# Fitting a nanobody to a bacterial zinc ribbon protein

Methionines and isoleucines offer a binder plenty of nonpolar surface, but on this bacterial putative zinc ribbon domain-containing protein they lie among polar side chains, spread over helices and loops. The problem was to cover the greasy parts without leaving buried polar groups short of partners.

Target sequence: MPKGPFCQSCGMPLNKPEDFGTDEKGLHINDYCQYCYKDGQFTEPKITKEQMIEKVSPMIAEKMGMSAQEAKKITEDSVPNLKRWSDQCCGHCG

Starting nanobody (VHH): QVQLQESGGGLVQAGGSLRLSCAASGIDLRTAFAAWYRQTPGKQRERIAIIYILNVSLYVDSVKGRFTISRDDAKNTMYLQMNSLIPEDTAVYYCNLSHVYFDDTDGFWGRGTQVTVSS

Predicted complex (target, then binder):
């Protein structure tokens, strides 16, 4: 299980303090980016992992200059293995 | 200051192998999309391999099965293992690092290393 330097919800790299999400006290947390987690809550709590893949893959395609199909494949091989989606633990883990 | 330094290029006989290295400083390779590109004179730079989070990688068809991208987090260095080289692989090879939230959409580039494959 990666404790990596990337968002465990969408896979976005986390390099600077402002990239990180915040807890309910406004303090930065380690696991999620500012776009996925804010004020102690997921910004899109009902989004599915397939919807996250569809949201992220076009951004990767544009940034890395790859086809939509290639971007979807690399996203499908990575995103479901991130903590948010592999644990299925969002409501009870704390 | 981000700096990328490629090494390992040179002249090799067809059928041979080379390992290219891209040493990064000023940036953590784990936080970037990392890729190898190559360019022949008069043509556009071509992405040939990319490595993403969890070591998920993609290759263009022309290098699949012959080239392997990898990275060593402890050395902050990316590699391209090139096997079964053919004259068509002759090019300048570049490493590239990209981040989604940098204003620079092209990211960071190394200066390039020449690979020449003789028949």
């Amino acid at each position: 299980m990666p404790k990596g330097p990337f968002c465990q919800s969408c896979g976005m790299p986390l390099n600077k303090p402002e990239d990180f999400g915040t807890d309910e006290k406004g303090l930065h947390i380690n696991d999620y980016c500012q776009y996925c987690y804010k004020d102690g809550q997921f910004t899109e709590p009902k989004i599915t992992k397939e919807q996250m893949i569809e949201k992220v893959s076009p951004m990767i395609a544009e940034k890395m200059g790859m086809s939509a199909q290639e971007a979807k494949k690399i996203t499908e091989d990575s995103v479901p293995n991130l903590k948010r989606w592999s644990d299925q633990c969002c409501g009870h883990c704390g | 200051q981000v700096q990328l330094q490629e090494s390992g290029g040179g002249l090799v006989q067809a059928g041979g192998s080379l390992r290219l290295s891209c040493a990064a400083s000023g940036i953590d390779l784990r936080t970037a999309f990392a890729a190898w590109y190559r360019q022949t004179p008069g043509k556009q730079r071509e992405r040939i391999a990319i490595i993403y989070i969890l070591n998920v990688s993609l290759y263009v068809d022309s290098v699949k099965g012959r080239f392997t991208i990898s990275r060593d987090d402890a050395k902050n260095t990316m590699y391209l293992q090139m096997n079964s080289l053919i004259p068509e692989d002759t090019a300048v090879y570049y490493c590239n690092l990209s981040h989604v939230y940098f204003d620079d959409t092209d990211g960071f580039w190394g200066r390039g290393t020449q690979v020449t494959v003789s028949s």

All structures and binding outcomes here were computed, not measured. Numbering runs sequentially along each chain and follows no antibody scheme.

In the starting model, the binder's CDR1 lay against target P5, N15, I60 and M64. CDR2 covered target F6 and the helical surface around I74 and S78, while CDR3 reached target P13, N15, K63 and M64. A script chose the replacements and applied them to the incumbent, meaning the best design so far.

## H99Q

The H99Q variant was predicted to bind far less tightly than the starting design. In CDR3, H99 had hydrogen-bonded to target N15, and with glutamine the binder could not be placed reliably. Glutamine can make similar hydrogen bonds but is more flexible than a ring, which may have mattered in this version of the loop.

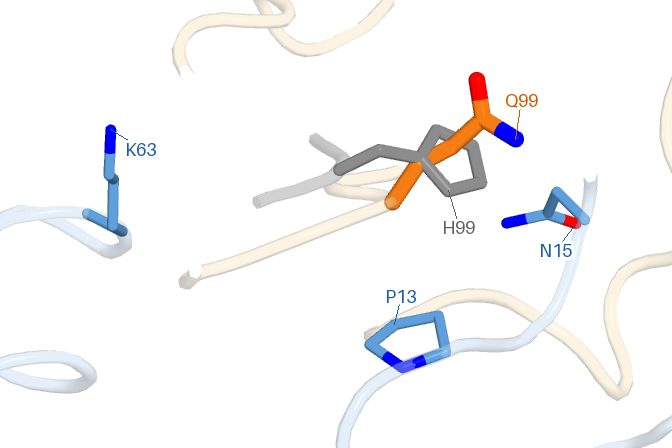
H99Q near target P13, N15 and K63, with the old side chain gray, the new one orange and target residues blue. These views use one predicted model apiece and draw its polar contacts as dashes; the text goes by what most predictions agree on, which may be fewer bonds.

## D106R

D106R was computed to be favorable for binding, and this design became the incumbent. Neither residue at this CDR3 position touched the target consistently, but nearby contacts appeared: binder V100 met target M64, binder F102 met target C10, and binder Y101 hydrogen-bonded to target D19. The charge reversal may have acted indirectly, by changing how the loop sat.

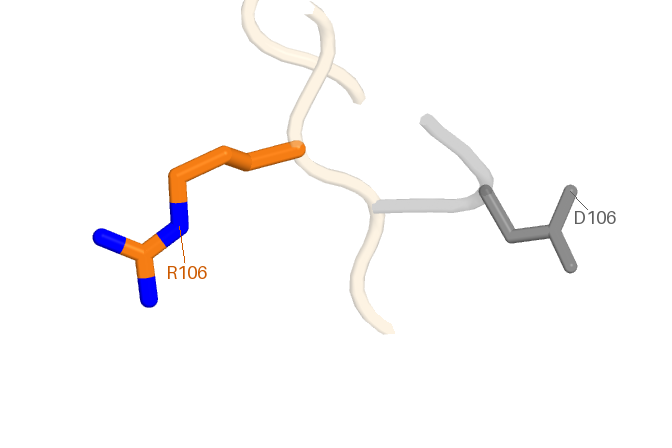
D106R, with the old binder laid onto the new pose and no target residue close enough to draw.

## T31V and Y101V

With T31V and Y101V, the binder was expected to bind less avidly, so the incumbent stayed. T31 in CDR1 and Y101 in CDR3 had both hydrogen-bonded to target N15, and the tyrosine had also bonded to target D19 and covered M12 and P13. The valines, which lack hydroxyls, only grazed the target. Either loss could have been responsible.

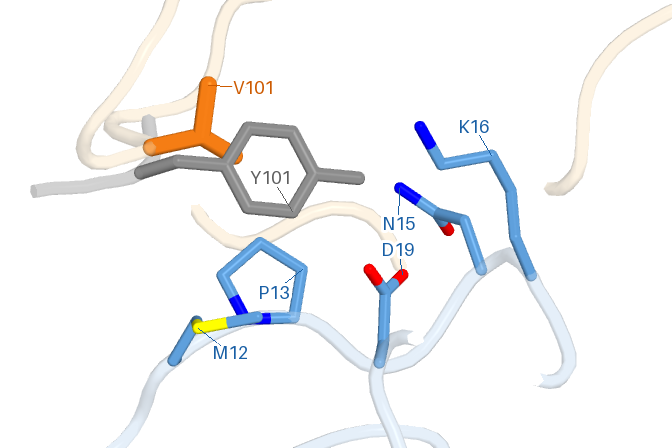
Y101V beside target M12, P13, N15, K16 and D19.

## V56P

The V56P variant was modelled as a much weaker binder than the incumbent. V56 in CDR2 had rested against target I74, D77 and S78, whereas the proline version found no dependable pose. Proline removes a backbone NH and restricts the chain, so it may have distorted the segment facing this helix.

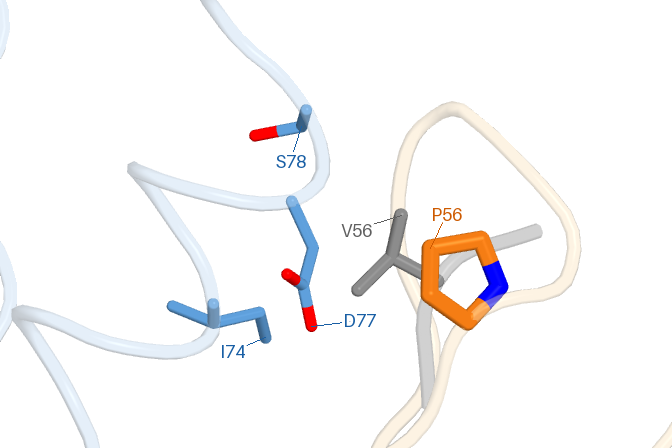
V56P laid onto the earlier design's pose, near target I74, D77 and S78.

## Y52P and T105L

Y52P with T105L was predicted to be strongly unfavorable. Y52 in CDR2 had lain against target I74 and S78, while T105 in CDR3 only brushed target K63. No trustworthy complex emerged afterward. Exchanging an interface ring for proline seemed the likelier cause, though neither replacement was tried alone.

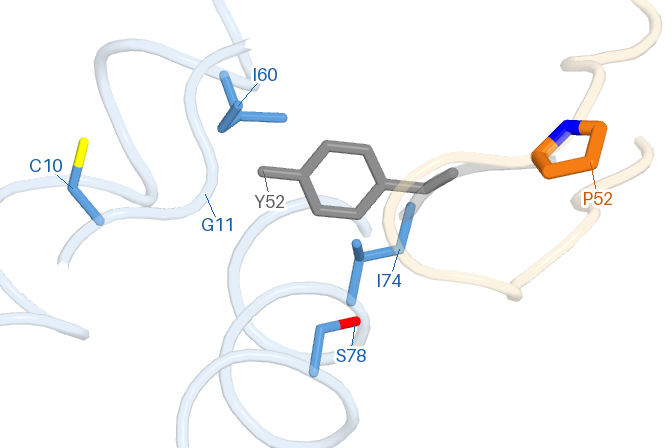
Y52P among target C10, G11, I60, I74 and S78.

## L54F

With L54F, the binder was expected to hold the target more avidly, and the replacement was carried forward. This CDR2 leucine had contacted target F6 and N81. Phenylalanine kept both and added target S78 and L82, suggesting that a broad ring filled the space between loop and helix better. Elsewhere, binder T105 gained contact with target K63, and binder Y101 lost its hydrogen bond to target D19.

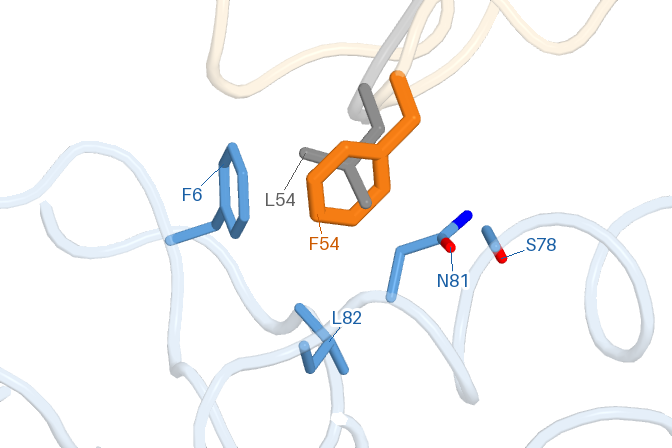
L54F beside target F6, S78, N81 and L82.

## H99Q and Y101W

The variant carrying H99Q and Y101W was predicted to bind more tightly, and it became the incumbent. In CDR3, Q99 did what histidine had done, touching target P13 and hydrogen-bonding to N15. W101 gave up the tyrosine's bond to target N15, kept M12 and P13, and extended to G11 and M59. Binder L58 lost contact with target K73, as did binder T105 with target K63.

The larger indole plausibly helped by covering more methionine surface. However, Y101W was never tried alone, and H99Q had fared badly in a binder that also lacked D106R and L54F, so the credit belonged to the pair.

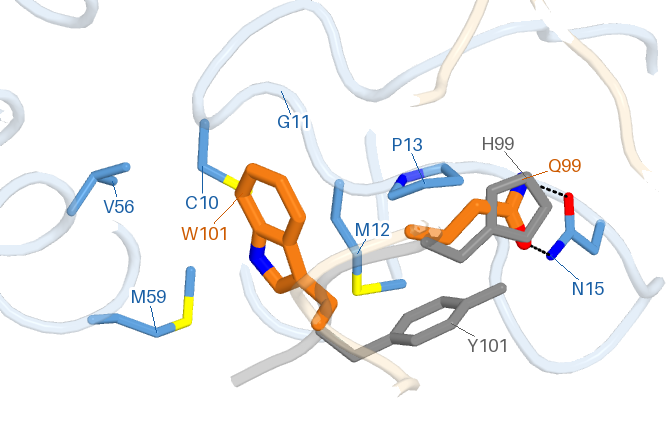
Y101W and H99Q with target G11, M12, P13, N15 and M59.

## F102Y

F102Y was computed to be highly unfavorable for binding. F102 in CDR3 had leaned on target M12. Tyrosine instead hydrogen-bonded to target N15 and D19 and lay against K16 and D19, while binder Q99 lost its own bond to target N15. The hydroxyl apparently drew the ring toward polar partners, and bonds that merely replace water often repay little.

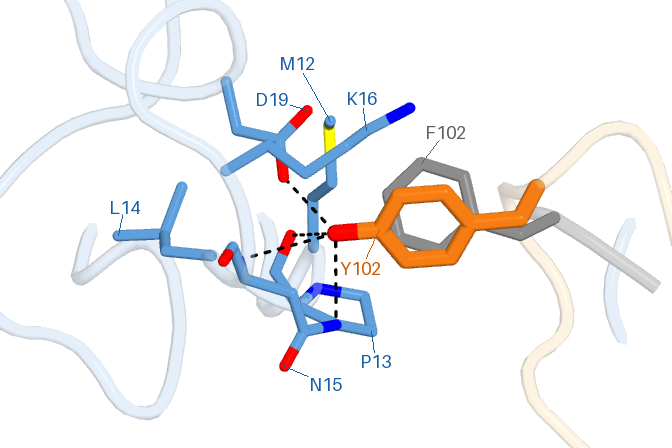
F102Y near target M12, N15, K16 and D19.

## T105K

With T105K, predicted binding was weaker than the incumbent's. Neither side chain at this CDR3 position made a lasting target contact. Binder V100 lost target M59, although hydrogen bonds appeared from binder T31 to target N15 and from binder Y52 to the backbone of target G11. These mixed changes did not clearly explain the result.

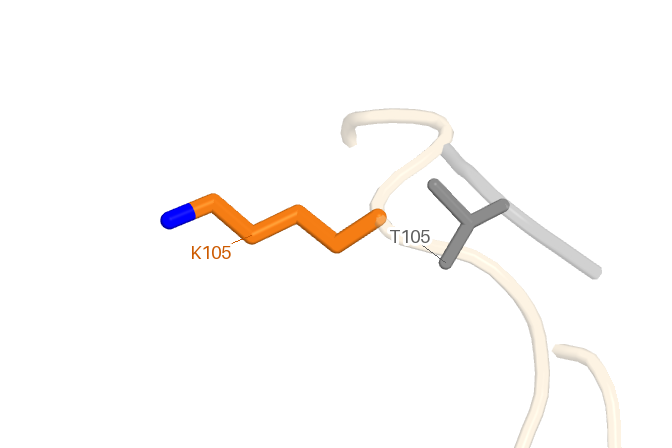
T105K, with the old binder laid onto the new pose and no target residue within drawing range.

## F102W

The F102W variant was expected to bind far less tightly. Where phenylalanine had touched target M12, tryptophan left the binder without a well-defined placement. Taken with the tyrosine result, this suggested that the CDR3 position had little tolerance for a larger or more polar ring.

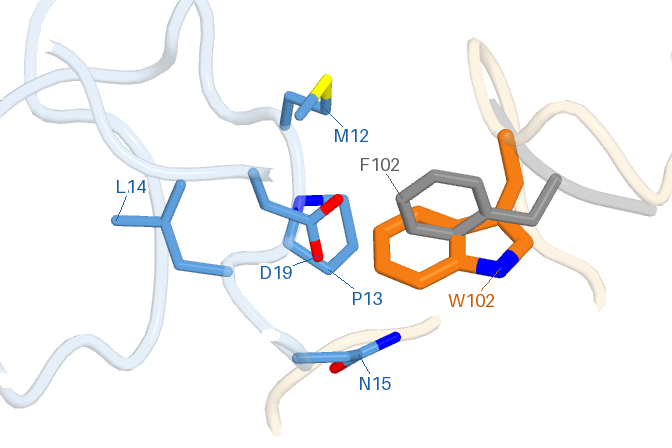
F102W laid onto the earlier design's pose, near target M12, P13, L14, N15 and D19.

## Y52V and F54N

Y52V with F54N was modelled as very unfavorable. Between them, these CDR2 rings had covered target F6, I74, S78, N81 and L82, and without them the docking became uncertain. Valine is much shorter than tyrosine and asparagine is small and polar, so lost nonpolar coverage was a reasonable explanation, although the two effects could not be separated.

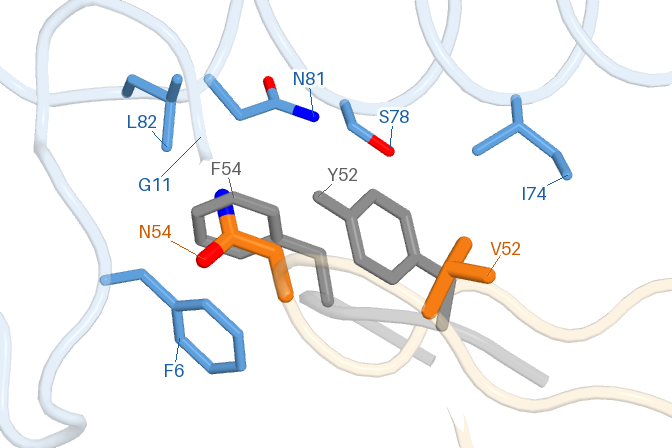
F54N and Y52V with target F6, G11, I74, S78, N81 and L82.

## F33S

With F33S, the binder was predicted to bind much less avidly. F33 in CDR1 had sat against target I60, M64 and I74, a hydrophobic cluster on the helices. The serine variant gave no credible pose, probably because a small hydroxyl side chain could neither span that cluster nor match its chemistry.

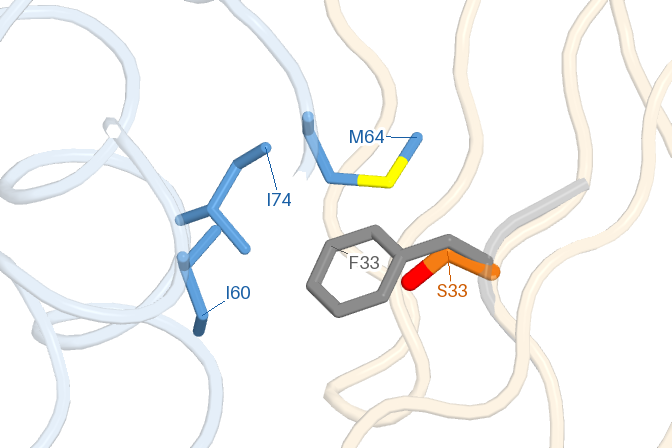
F33S laid onto the earlier design's pose, beside target I60, M64 and I74.

## F54Y and V100Q

The variant with F54Y and V100Q was computed to bind far more weakly than the incumbent. In CDR2, Y54 kept target F6, N81 and L82 and bonded to the N81 backbone, but lost S78. In CDR3, V100 had contacted target M59, I60, K63 and M64, of which glutamine retained only K63.

New hydrogen bonds from binder T31 and Y52, and a contact between binder W101 and target C10, did not compensate. Putting an amide at the methionine-rich patch looked the more costly change, but it was not isolated.

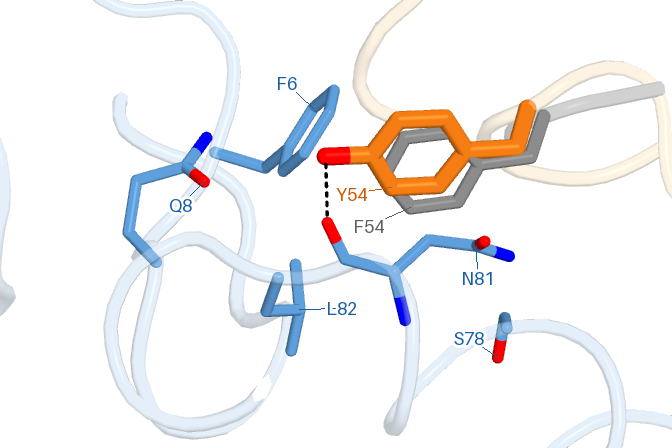
F54Y near target F6, Q8, S78, N81 and L82.

## F102M

F102M was predicted to be unfavorable for binding. This CDR3 residue left target M12 for Y35 and made a backbone hydrogen bond to target K63. Binder T31, L58 and W101 gained contacts with target N15, K73 and C10, respectively. Methionine cost less than tyrosine or tryptophan had, yet hydrophobicity alone seemed insufficient without phenylalanine's shape.

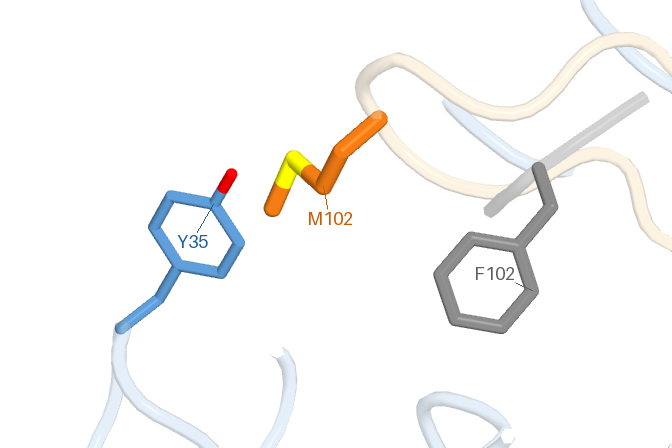
F102M beside target Y35, with the old binder laid onto the new pose.

## S98G

With S98G, the binder was expected to grip the target less firmly. S98 in CDR3 had rested on target M64, which glycine scarcely reached, and binder Q99 lost its hydrogen bond to target N15. Removing the side chain may have both opened a gap and loosened the loop.

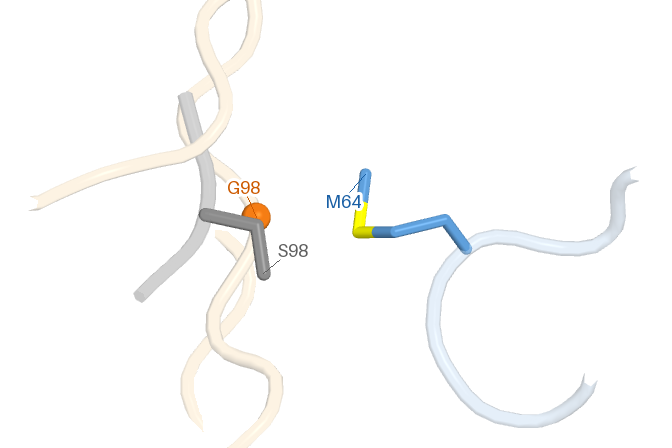
S98G next to target M64.

## D104S

The D104S variant was predicted to bind far less tightly, leaving the incumbent in place. D104 in CDR3 had only skimmed target K63, yet the serine version could not be docked with any certainty. So light a contact did not explain the loss, though the carboxylate might have supported the loop's shape or attracted the lysine from a distance.

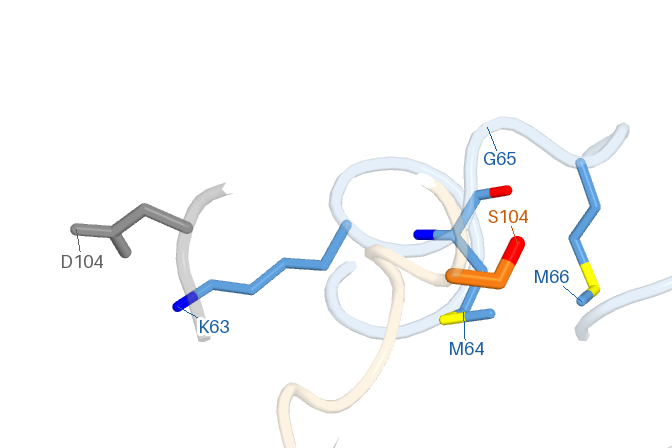
D104S laid onto the earlier design's pose, near target K63, M64, G65 and M66.

## What this target wants from a binder

The best design carried L54F, H99Q, Y101W and D106R. It was predicted to bind far better than the start, with a confidently modelled interface.

Final sequence: QVQLQESGGGLVQAGGSLRLSCAASGIDLRTAFAAWYRQTPGKQRERIAIIYIFNVSLYVDSVKGRFTISRDDAKNTMYLQMNSLIPEDTAVYYCNLSQVWFDDTRGFWGRGTQVTVSS

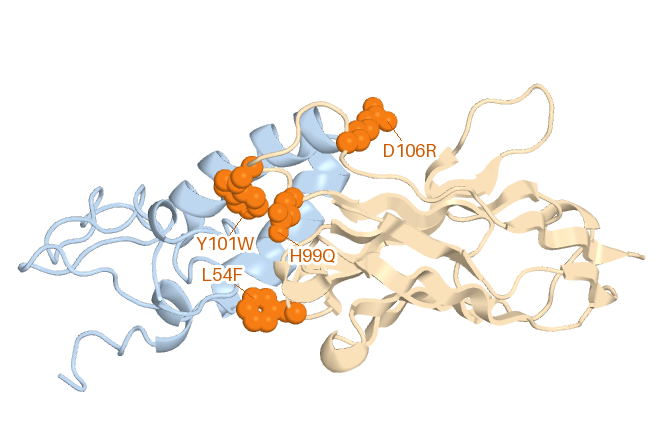
The whole final complex, with the target pale blue, the binder pale orange and side chains that differ from the start as orange spheres.

The predictions favored nonpolar coverage of the target's helices. Binder F33 and V100 covered the patch around target I60 and M64, with binder S98 and, in the final model, R106 also touching that methionine. Binder Y52, I53, F54 and V56 covered target F6 and the stretch from I74 to L82, where phenylalanine outperformed leucine at binder position 54.

At the target loop from G11 to N15, the favored binder combination was a hydrogen-bonding glutamine at 99 together with tryptophan at 101, plus phenylalanine at 102, which beat every alternative tried. Further along CDR3, the models preferred aspartate to serine at 104, threonine to lysine at 105, and arginine to aspartate at 106, for reasons the contacts left unclear.

The predictions argued against proline in CDR2, glycine at binder position 98, and small or polar substitutes for the interface rings. Designs that gained hydrogen bonds while giving up contact with the target's methionines repeatedly fared worse, so the models favored preserving that nonpolar fit first.